# Fitting a nanobody to a bacterial chemotaxis protein

How can a binder cover a surface that mixes charge with grease? The helical site on this bacterial chemotaxis protein places acidic side chains, which need polar partners when buried, beside aromatic and aliphatic ones, which suit nonpolar cover. All structures and binding outcomes here are computed, and none has been checked by experiment.

Target: MVTEHRNELNERIDKIEAAYEYMLAYAAQGIESSVGTTQGQEVTAFLHDIETALDGLAGVVTAVAEAKNAEVVDTYRSFIDALETDALKTLGAVRLVLAQGSISSLLIDNLNASIHLRALLTDLFVFDEALK

Starting nanobody: QVQLVESGGGLVQAGGSLRLSCAASGYTRKRGVNGWYRQAPGKERELVAGISSSSGITYYADSVKGRFTISRDNAKNTVYLQMNSLKPEDTAVYYCAALDLRGPFQPYWGQGTQVTVSS

Co-folded model of the target and the binder:
């Protein structure tokens, strides 16, 4: 039976992945201005989904580790701290993009390529597989 | 490892149609991006069409909008490019590409299939 904390983590990872999949497609479309476009509305909504999924994420990850085996929390402390830092950096980058009056494909391409987003994704995938 | 094999290329008269297929082998996760690119002699490889694997969102280069349709059959792990109203300018080697969200941050590429559109 999947735990409540594991379900929450799965939902947050799924939101981040769905947004990332869309953002890859957005970056490929050569959009110069998002103003007044369906694509602009969609990418904005997905960026907000990332914000939502990142809020308190390290706490959710910690709870999953504790539910699996409370002794492993100390072993994983530095990894979880690194994940929290990566989530905060990613959130900062996402908020910078959301603050623009128009979101171009090039801007999203740069966000997709950012070390912050890539580090966060790798943290989540490693954790998800390791504590499966 | 993902391997991609294109098929369906060939010689066709202007105004005609072709359907390209890209069969993937090897496991990929549910989410990813598939694309068709083309490269004419002496030109850079350019995006033709793309599709998000799980959401099904499609996108096209301006030069092919209304004429080409990308689709995906998830059960067969195959991506299609229906090319209608073909023009001599569509002559190129067509490559499929796949990016797995949990895999390497670089796409896999197929070997390419030649499409030649005669006047």
């Amino acid at each position: 039976m999947v735990t409540e904390h594991r379900n929450e983590l799965n939902e947050r990872i799924d939101k981040i992945e769905a947004a990332y999949e869309y953002m890859l497609a957005y970056a490929a479309q050569g959009i110069e201005s998002s103003v007044g476009t369906t694509q602009g509305q969609e990418v904005t909504a997905f960026l907000h989904d990332i914000e939502t999924a990142l809020d308190g994420l390290a706490g959710v990850v910690t709870a999953v580790a504790e539910a699996k085996n409370a002794e492993v929390v100390d072993t994983y402390r530095s990894f979880i701290d690194a994940l929290e830092t990566d989530a905060l950096k990613t959130l900062g980058a996402v908020r910078l993009v959301l603050a623009q009056g128009s979101i171009s494909s090039l801007l999203i391409d740069n966000l997709n390529a950012s070390i912050h987003l890539r580090a966060l994704l790798t943290d989540l995938f490693v954790f998800d597989e390791a504590l499966k | 490892q993902v391997q991609l094999v294109e098929s369906g290329g060939g010689l066709v008269q202007a105004g005609g149609s072709l359907r390209l297929s890209c069969a993937a082998s090897g496991y990929t996760r549910k989410r990813g991006v598939n694309g068709w690119y083309r490269q004419a002699p002496g030109k850079e490889r350019e995006l033709v069409a793309g599709i998000s694997s799980s959401s099904g969102i499609t996108y096209y280069a301006d030069s092919v909008k209304g004429r080409f349709t990308i689709s995906r059959d998830n059960a067969k792990n195959t991506v299609y490019l229906q090319m209608n109203s073909l023009k001599p300018e569509d002559t190129a080697v067509y490559y499929c590409a796949a990016l797995d969200l949990r895999g390497p941050f670089q796409p896999y590429w197929g070997q390419g299939t030649q499409v030649t559109v005669s006047s």

Numbering is sequential along each chain, with no antibody scheme. At the start, the binder's CDR1 loop meets target Asp14, Glu17, Ala18, Glu21 and Leu24. CDR2 hydrogen-bonds to Glu21 and lies against Tyr22, Ala25, Ala28 and Gln29, while CDR3 extends from Glu17 and Tyr20 to Arg118, Phe125 and Asp128. Each step mutates the working design, the best so far, and is compared with it.

## Step 1: R31N/S53N/S55P

What follows from putting asparagines at binder positions 31 and 53 and proline at 55?

Result: The modelled interface deteriorates sharply, and no reliable pose emerges. Arg31 in CDR1 had formed salt bridges with target Asp14 and Glu17, which neutral asparagine cannot do. In CDR2, Ser53 only grazed target Glu21, but Ser55 bonded to it, and proline has neither a hydroxyl nor a backbone NH. Either loss could be responsible.

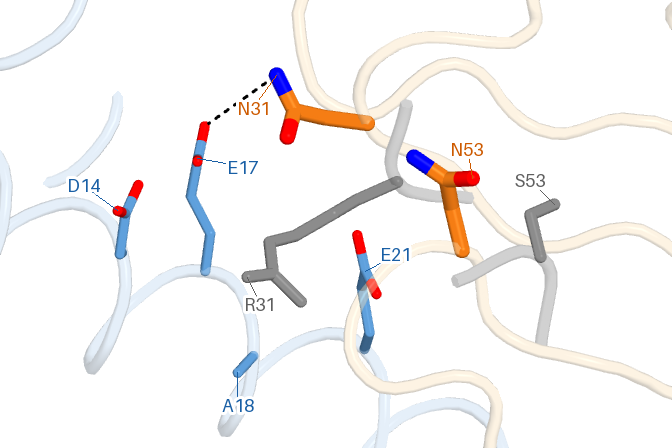
R31N and S53N near Asp14, Glu17, Ala18 and Glu21, with old side chains gray, new ones orange and target residues blue. These views use one predicted model apiece and draw its polar contacts as dashes; the text counts only contacts that most of the models share.

## Step 2: F105V

How does valine compare with phenylalanine at this CDR3 position?

Result: The modelled interface holds steady, and the working design stays. Both side chains rest against target Arg118, suggesting that this contact does not require a ring.

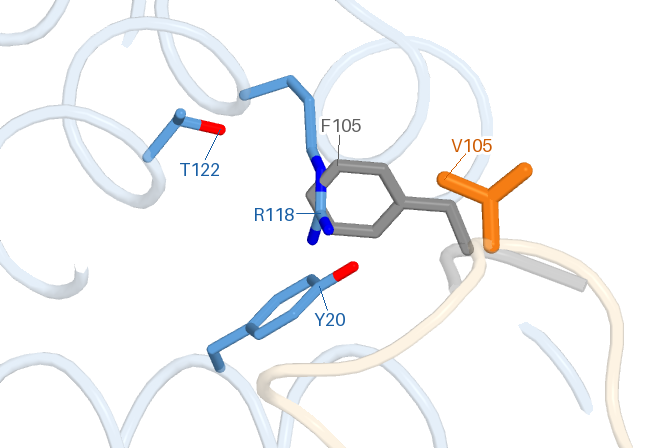
F105V beside target Tyr20, Arg118 and Thr122.

## Step 3: S54Q/Y59H/R102A

What happens with glutamine and histidine in CDR2 and alanine in CDR3?

Result: The modelled interface deteriorates, and the binder sits differently. Gln54 gives up serine's hydrogen bonds to target Glu21 and merely brushes Asp14. Ala102 still touches target Phe125 but lacks arginine's salt bridges to Glu17 and Asp128. Position 59 leaves target Ala25, Ala28 and Gln29 for Ala18, Phe46 and a hydrogen bond to Glu21, apparently too little compensation.

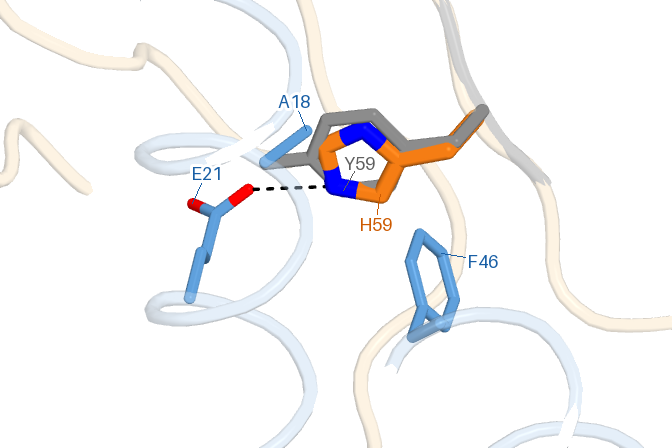
Y59H near target Ala18, Glu21 and Phe46, with the old binder laid onto the new pose.

## Step 4: R29K/S53R/L99V

What is the effect of lysine at 29, arginine at 53 and valine at 99?

Result: Little changes in the modelled interface, so none is adopted. Position 29 has no lasting target contact either way. Arg53, despite its charge, only skims target Glu21, as serine did. The shorter Val99 loses leucine's contact with target Leu24, which seems dispensable.

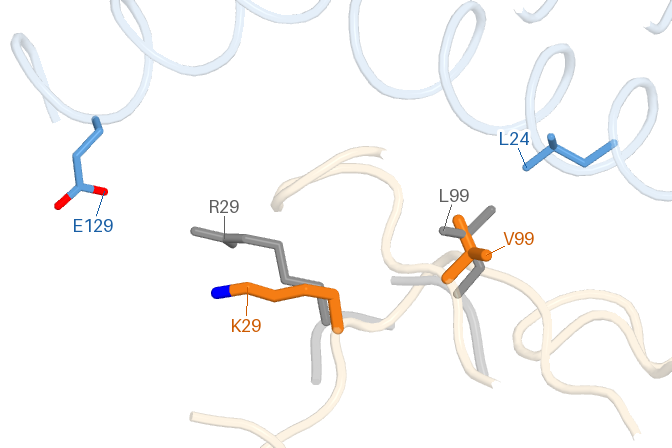
L99V and R29K, shown with target Leu24 and Glu129.

## Step 5: R31H/S53T/F105M

How does the binder fare with histidine in CDR1, threonine in CDR2 and methionine in CDR3?

Result: The modelled interface improves, and this becomes the working design. His31 trades arginine's salt bridges for a hydrogen bond to target Asp14 while still covering Glu17 and Ala18, and binder Lys30 now pairs with Asp14. Thr53 adds a backbone hydrogen bond to target Glu21. Flexible Met105 reaches target Tyr20 and Leu24 as well as Arg118. These gains seem to outweigh the contacts lost between binder Leu99 and Leu24 and between binder Leu101 and Glu17, though no single mutation can take the credit.

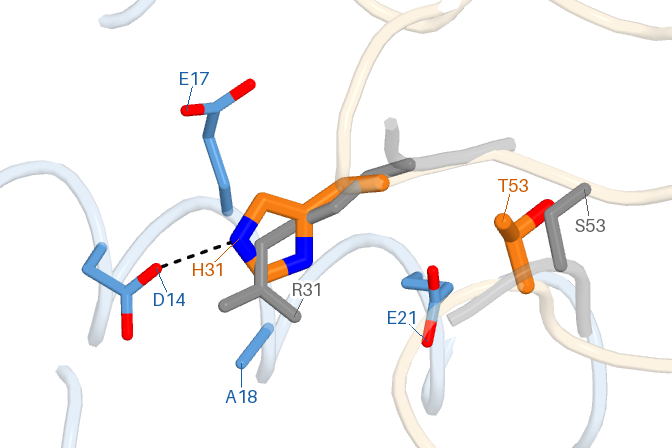
R31H and S53T beside target Asp14, Glu17, Ala18 and Glu21.

## Step 6: S54Y/L101R/R102L

What if Ser54 becomes tyrosine while CDR3's leucine and arginine trade places?

Result: A large deterioration leaves the modelled interface without a trustworthy pose. Ser54 had bonded to target Glu21, Leu101 had covered Tyr20 and Glu21, and Arg102 had paired with Glu17 and Asp128. The swap preserves net charge, but it probably misplaces that charge, and tyrosine may also crowd CDR2.

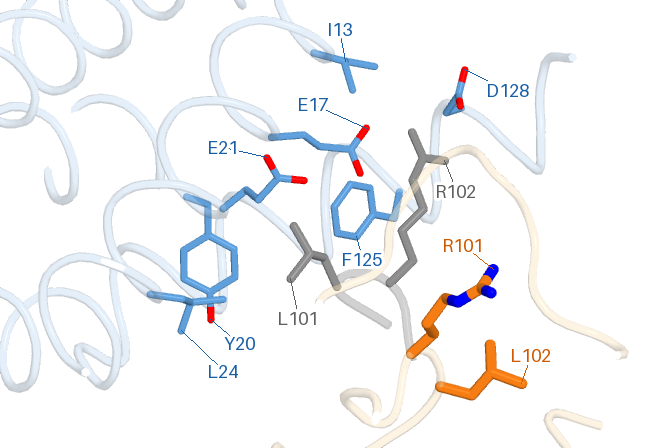
R102L and L101R laid onto the earlier pose, with target Ile13, Glu17, Tyr20, Glu21, Leu24, Phe125 and Asp128.

## Step 7: S52P/S55G/R102K

What do proline and glycine in CDR2 do alongside lysine in CDR3?

Result: Together they make the modelled interface deteriorate. Pro52 keeps serine's packing on target Glu21, but Gly55 loses the hydrogen bonds to it, and binder Leu101 also lets go of it. Lys102 touches target Phe125 without arginine's salt bridges, perhaps because a single amino group spans separate carboxylates poorly. New links from binder Arg29 to Glu17 and Phe125, and from His31 to Glu21, do not appear to make up the difference.

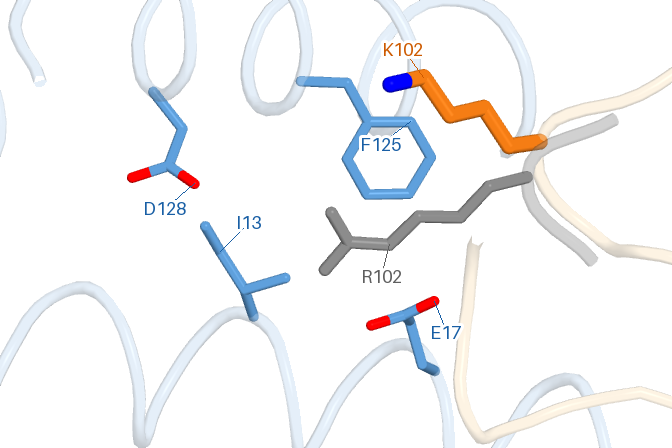
R102K among target Ile13, Glu17, Phe125 and Asp128.

## Step 8: G32F

How does CDR1 respond when its glycine gains an aromatic side chain?

Result: The modelled interface deteriorates severely, with no dependable pose. Gly32 had hydrogen-bonded to target Glu21 through its backbone. That close approach probably leaves no room for a ring, or needs a backbone shape that glycine adopts most easily.

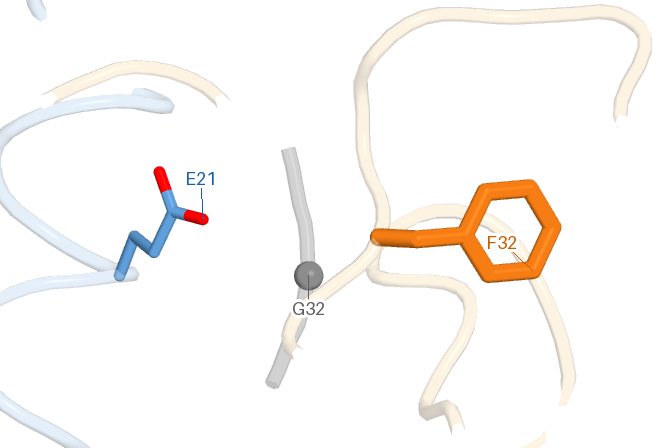
G32F next to target Glu21.

## Step 9: I57V

What does removing one carbon from this CDR2 side chain do?

Result: The modelled interface improves, and Val57 is carried forward. Isoleucine lay against target Tyr22, whereas valine touches Ala25 too, although binder Met105 loses Leu24. The smaller branch plausibly settles closer to the helix.

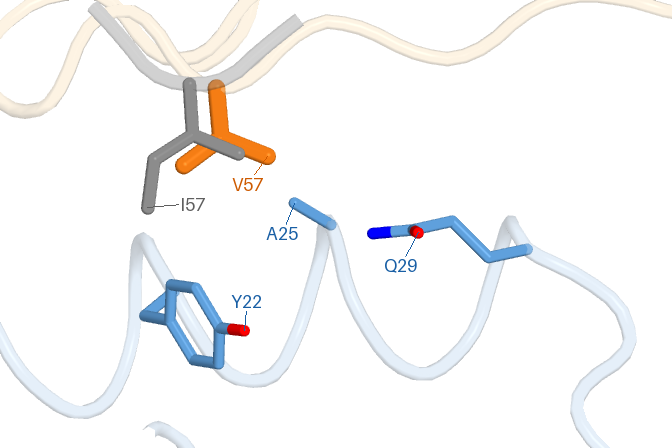
I57V beside target Tyr22, Ala25 and Gln29.

## Step 10: S52V/S54K/M105F

What comes of valine at 52, lysine at 54 and phenylalanine at 105?

Result: There is a steep deterioration in the modelled interface. Val52 and Phe105 keep their predecessors' target partners, Glu21 for the former and Tyr20 and Arg118 for the latter. Lys54 abandons Glu21 for a salt bridge with target Asp14, while binder Lys30 and His31 lose Asp14 and His31 also leaves Ala18. Binder Leu99 and Leu101 regain some packing, but the disturbed polar network probably matters more.

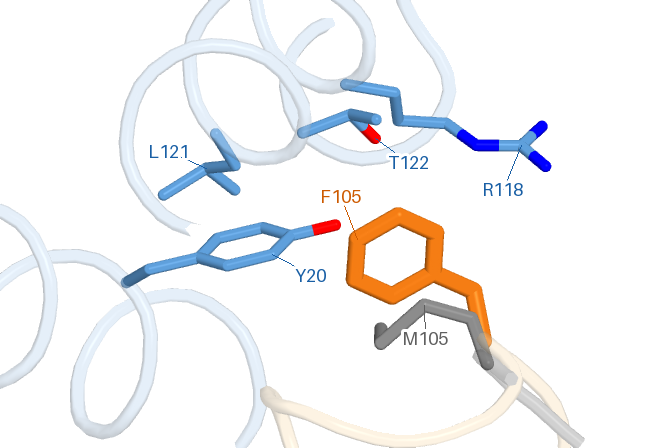
M105F with target Tyr20, Arg118, Leu121 and Thr122.

## Step 11: S54K

What does lysine at 54 do by itself?

Result: Again the modelled interface deteriorates sharply, so this mutation could account for the previous outcome. Lys54 keeps the backbone bond to target Glu21 but lacks serine's side-chain bond. Its salt bridge to target Asp14 comes as binder Lys30 loses its own, so it seems to replace an ion pair while sacrificing a useful hydroxyl.

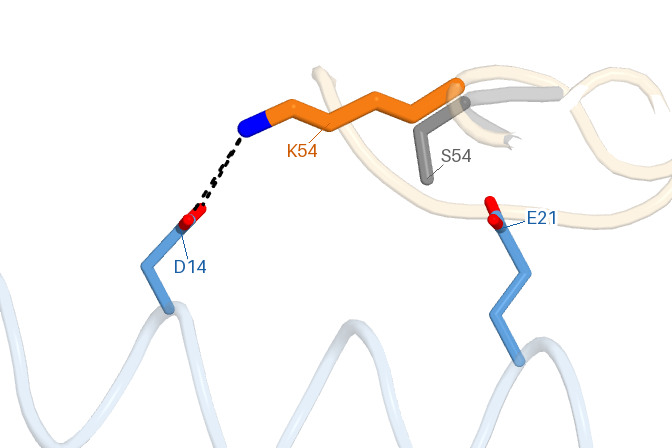
S54K with target Asp14 and Glu21.

## Step 12: R29Y/H31S/M105F

How do tyrosine and serine in CDR1 combine with phenylalanine in CDR3?

Result: The modelled interface deteriorates greatly. Position 29 remains free of steady contacts. Ser31 bonds to target Glu17 but gives up histidine's hold on Asp14 and Ala18, and Phe105 keeps Arg118 but not Tyr20. Binder Leu99 gains Leu24 and Leu101 trades Glu21 for Glu17, while Ser55 loses its bonds to Glu21, suggesting that the disturbance spreads into CDR2.

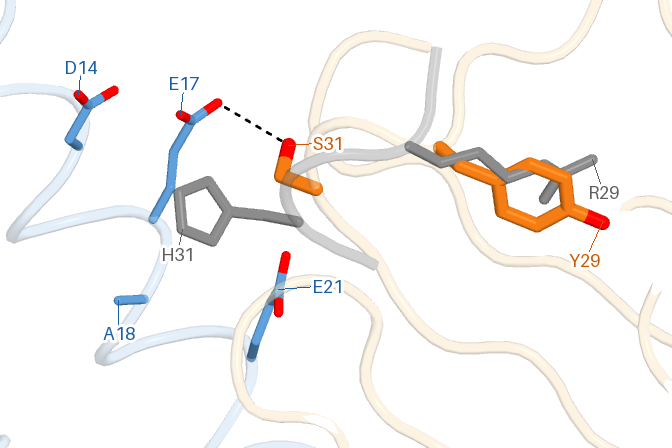
H31S and R29Y, shown with target Asp14, Glu17, Ala18 and Glu21.

## Step 13: T28I/T58A/M105F

What if two binder threonines become nonpolar and Met105 becomes phenylalanine?

Result: This time the modelled interface improves, and all three mutations enter the working design. Phe105 adds target Leu24 to methionine's contacts with Tyr20 and Arg118, a sensible setting for a ring. Positions 28 and 58 have no persistent target contact before or after, so contacts cannot explain any part they play. Since M105F also appears in steps 10 and 12, its effect may depend on its companions.

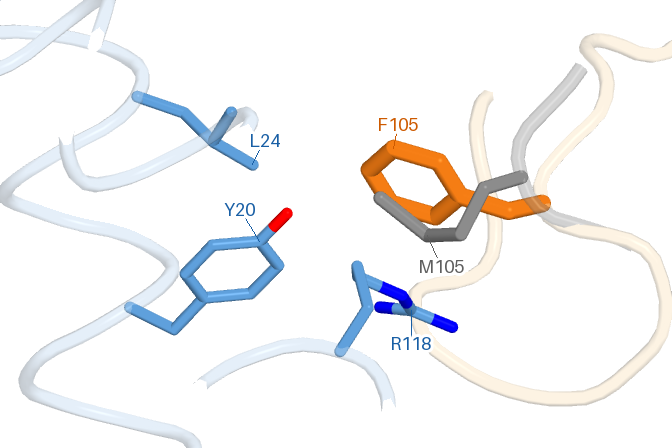
M105F against target Tyr20, Leu24 and Arg118.

## Step 14: S54K

How does Lys54 behave in this new background?

Result: The deterioration of the modelled interface is again large. Lysine pairs with target Asp14 and keeps only the backbone bond to Glu21. Binder Lys30 and His31 both lose Asp14, and His31 loses Ala18, while Tyr59 gains target Gln29. Competition with CDR1 for the same carboxylate is a likely part of the cost.

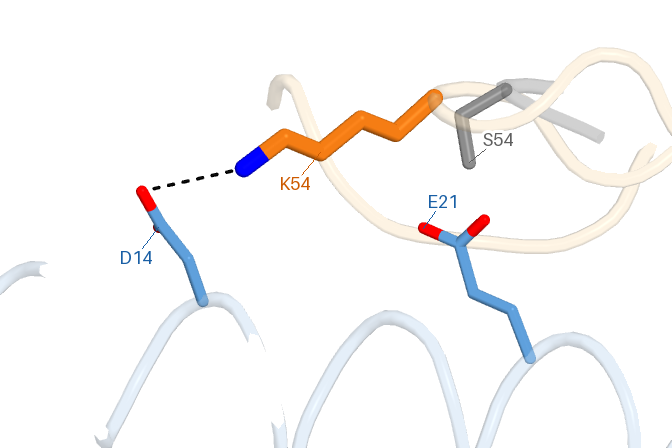
S54K near target Asp14 and Glu21.

## Step 15: H31P/S52Y/R102Y

What follows from proline in CDR1 and a tyrosine in each of the other loops?

Result: The modelled interface deteriorates drastically and the pose changes. Pro31 retains none of histidine's target contacts. Tyr52 lies on target Asp14, Lys15 and Ala18 instead of Glu21. Tyr102 still meets target Phe125 but cannot form salt bridges with Glu17 and Asp128. Aromatic packing seems a poor exchange for these polar anchors.

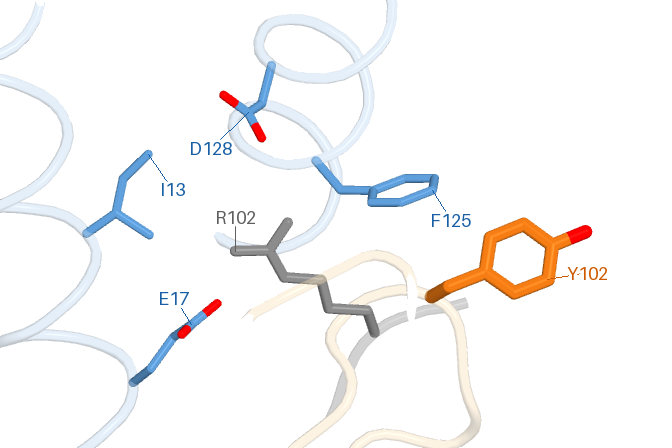
R102Y with target Ile13, Glu17, Phe125 and Asp128.

## Step 16: H31S

What does serine at 31 do as the only mutation?

Result: On its own it makes the modelled interface deteriorate sharply. Ser31 bonds to target Glu17 and touches Glu21, leaving Asp14 and Ala18, and binder Lys30 loses its salt bridge. Around Glu21, binder Ser52 and Thr53 gain hydrogen bonds while Ser55 loses its backbone bond. Serine is probably too short to stand in for histidine or the original arginine, both of which reach Asp14 and cover Ala18.

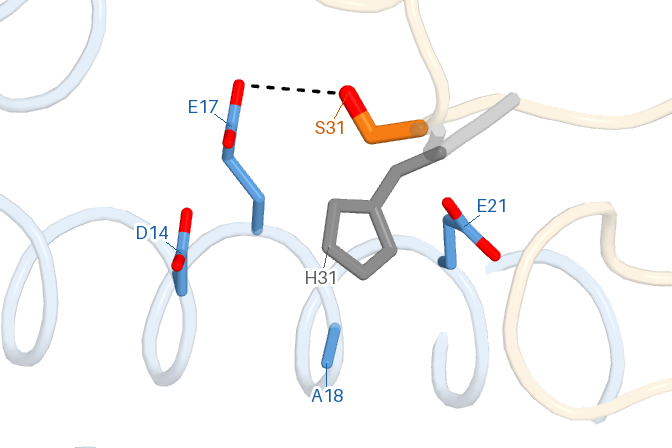
H31S beside target Asp14, Glu17, Ala18 and Glu21.

## Step 17: V33T/T53L/L101F

What happens with threonine at 33, leucine at 53 and phenylalanine at 101?

Result: The modelled interface deteriorates heavily, with the binder in another pose. Position 33 leaves target Leu24 to touch Glu17 and hydrogen-bond to Glu21. Position 53, by now only grazing Glu21, loses contact. Phe101 keeps target Tyr20 and gains Glu17, Leu121 and Phe125, but loses leucine's packing on Glu21 and its backbone bond to Arg118. Added polarity at 33 or bulk at 101 may drive the shift.

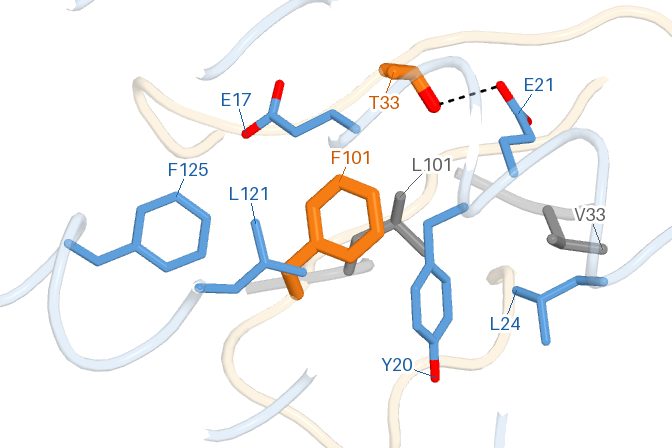
L101F and V33T among target Glu17, Tyr20, Glu21, Leu24, Leu121 and Phe125.

## What this target wants

The best design comes from step 13 and carries T28I/R31H/S53T/I57V/T58A, with Phe105 restored. Its modelled interface is confidently placed and greatly improved over the start.

Final nanobody: QVQLVESGGGLVQAGGSLRLSCAASGYIRKHGVNGWYRQAPGKERELVAGISTSSGVAYYADSVKGRFTISRDNAKNTVYLQMNSLKPEDTAVYYCAALDLRGPFQPYWGQGTQVTVSS

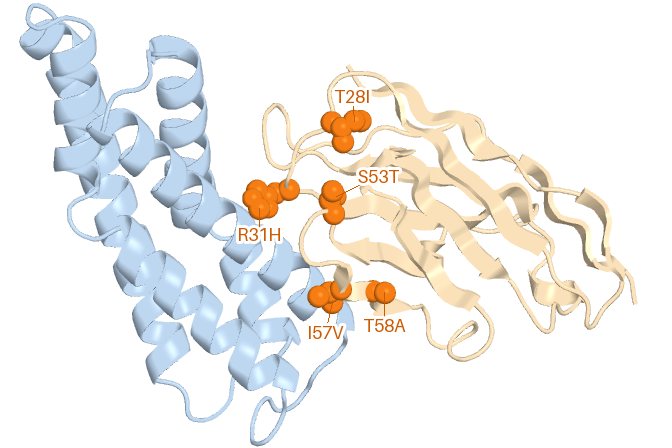
The final complex, with the target pale blue, the binder pale orange and side chains that differ from the start as orange spheres.

The predictions favour small binder residues around target Glu21: Gly32 for a close backbone approach, and Ser54 and Ser55 for backbone and hydroxyl hydrogen bonds. They favour Lys30 and His31 at target Asp14, and Arg102 spanning Glu17 and Asp128, although position 102 is never changed alone.

For nonpolar cover, they favour binder Val33 on target Leu24, compact Val57 on Tyr22 and Ala25, Tyr59 on Ala25 and Ala28, and Leu101 on Tyr20 and Glu21. Position 105 accepts several hydrophobic side chains, with the final phenylalanine covering Tyr20, Leu24 and Arg118.

The clearest things to avoid are phenylalanine at 32, serine at 31 and lysine at 54, each predicted to be very costly alone. Even on this acidic surface, the predictions favour well-placed hydrogen bonds over an extra positive charge that competes for a partner already in use.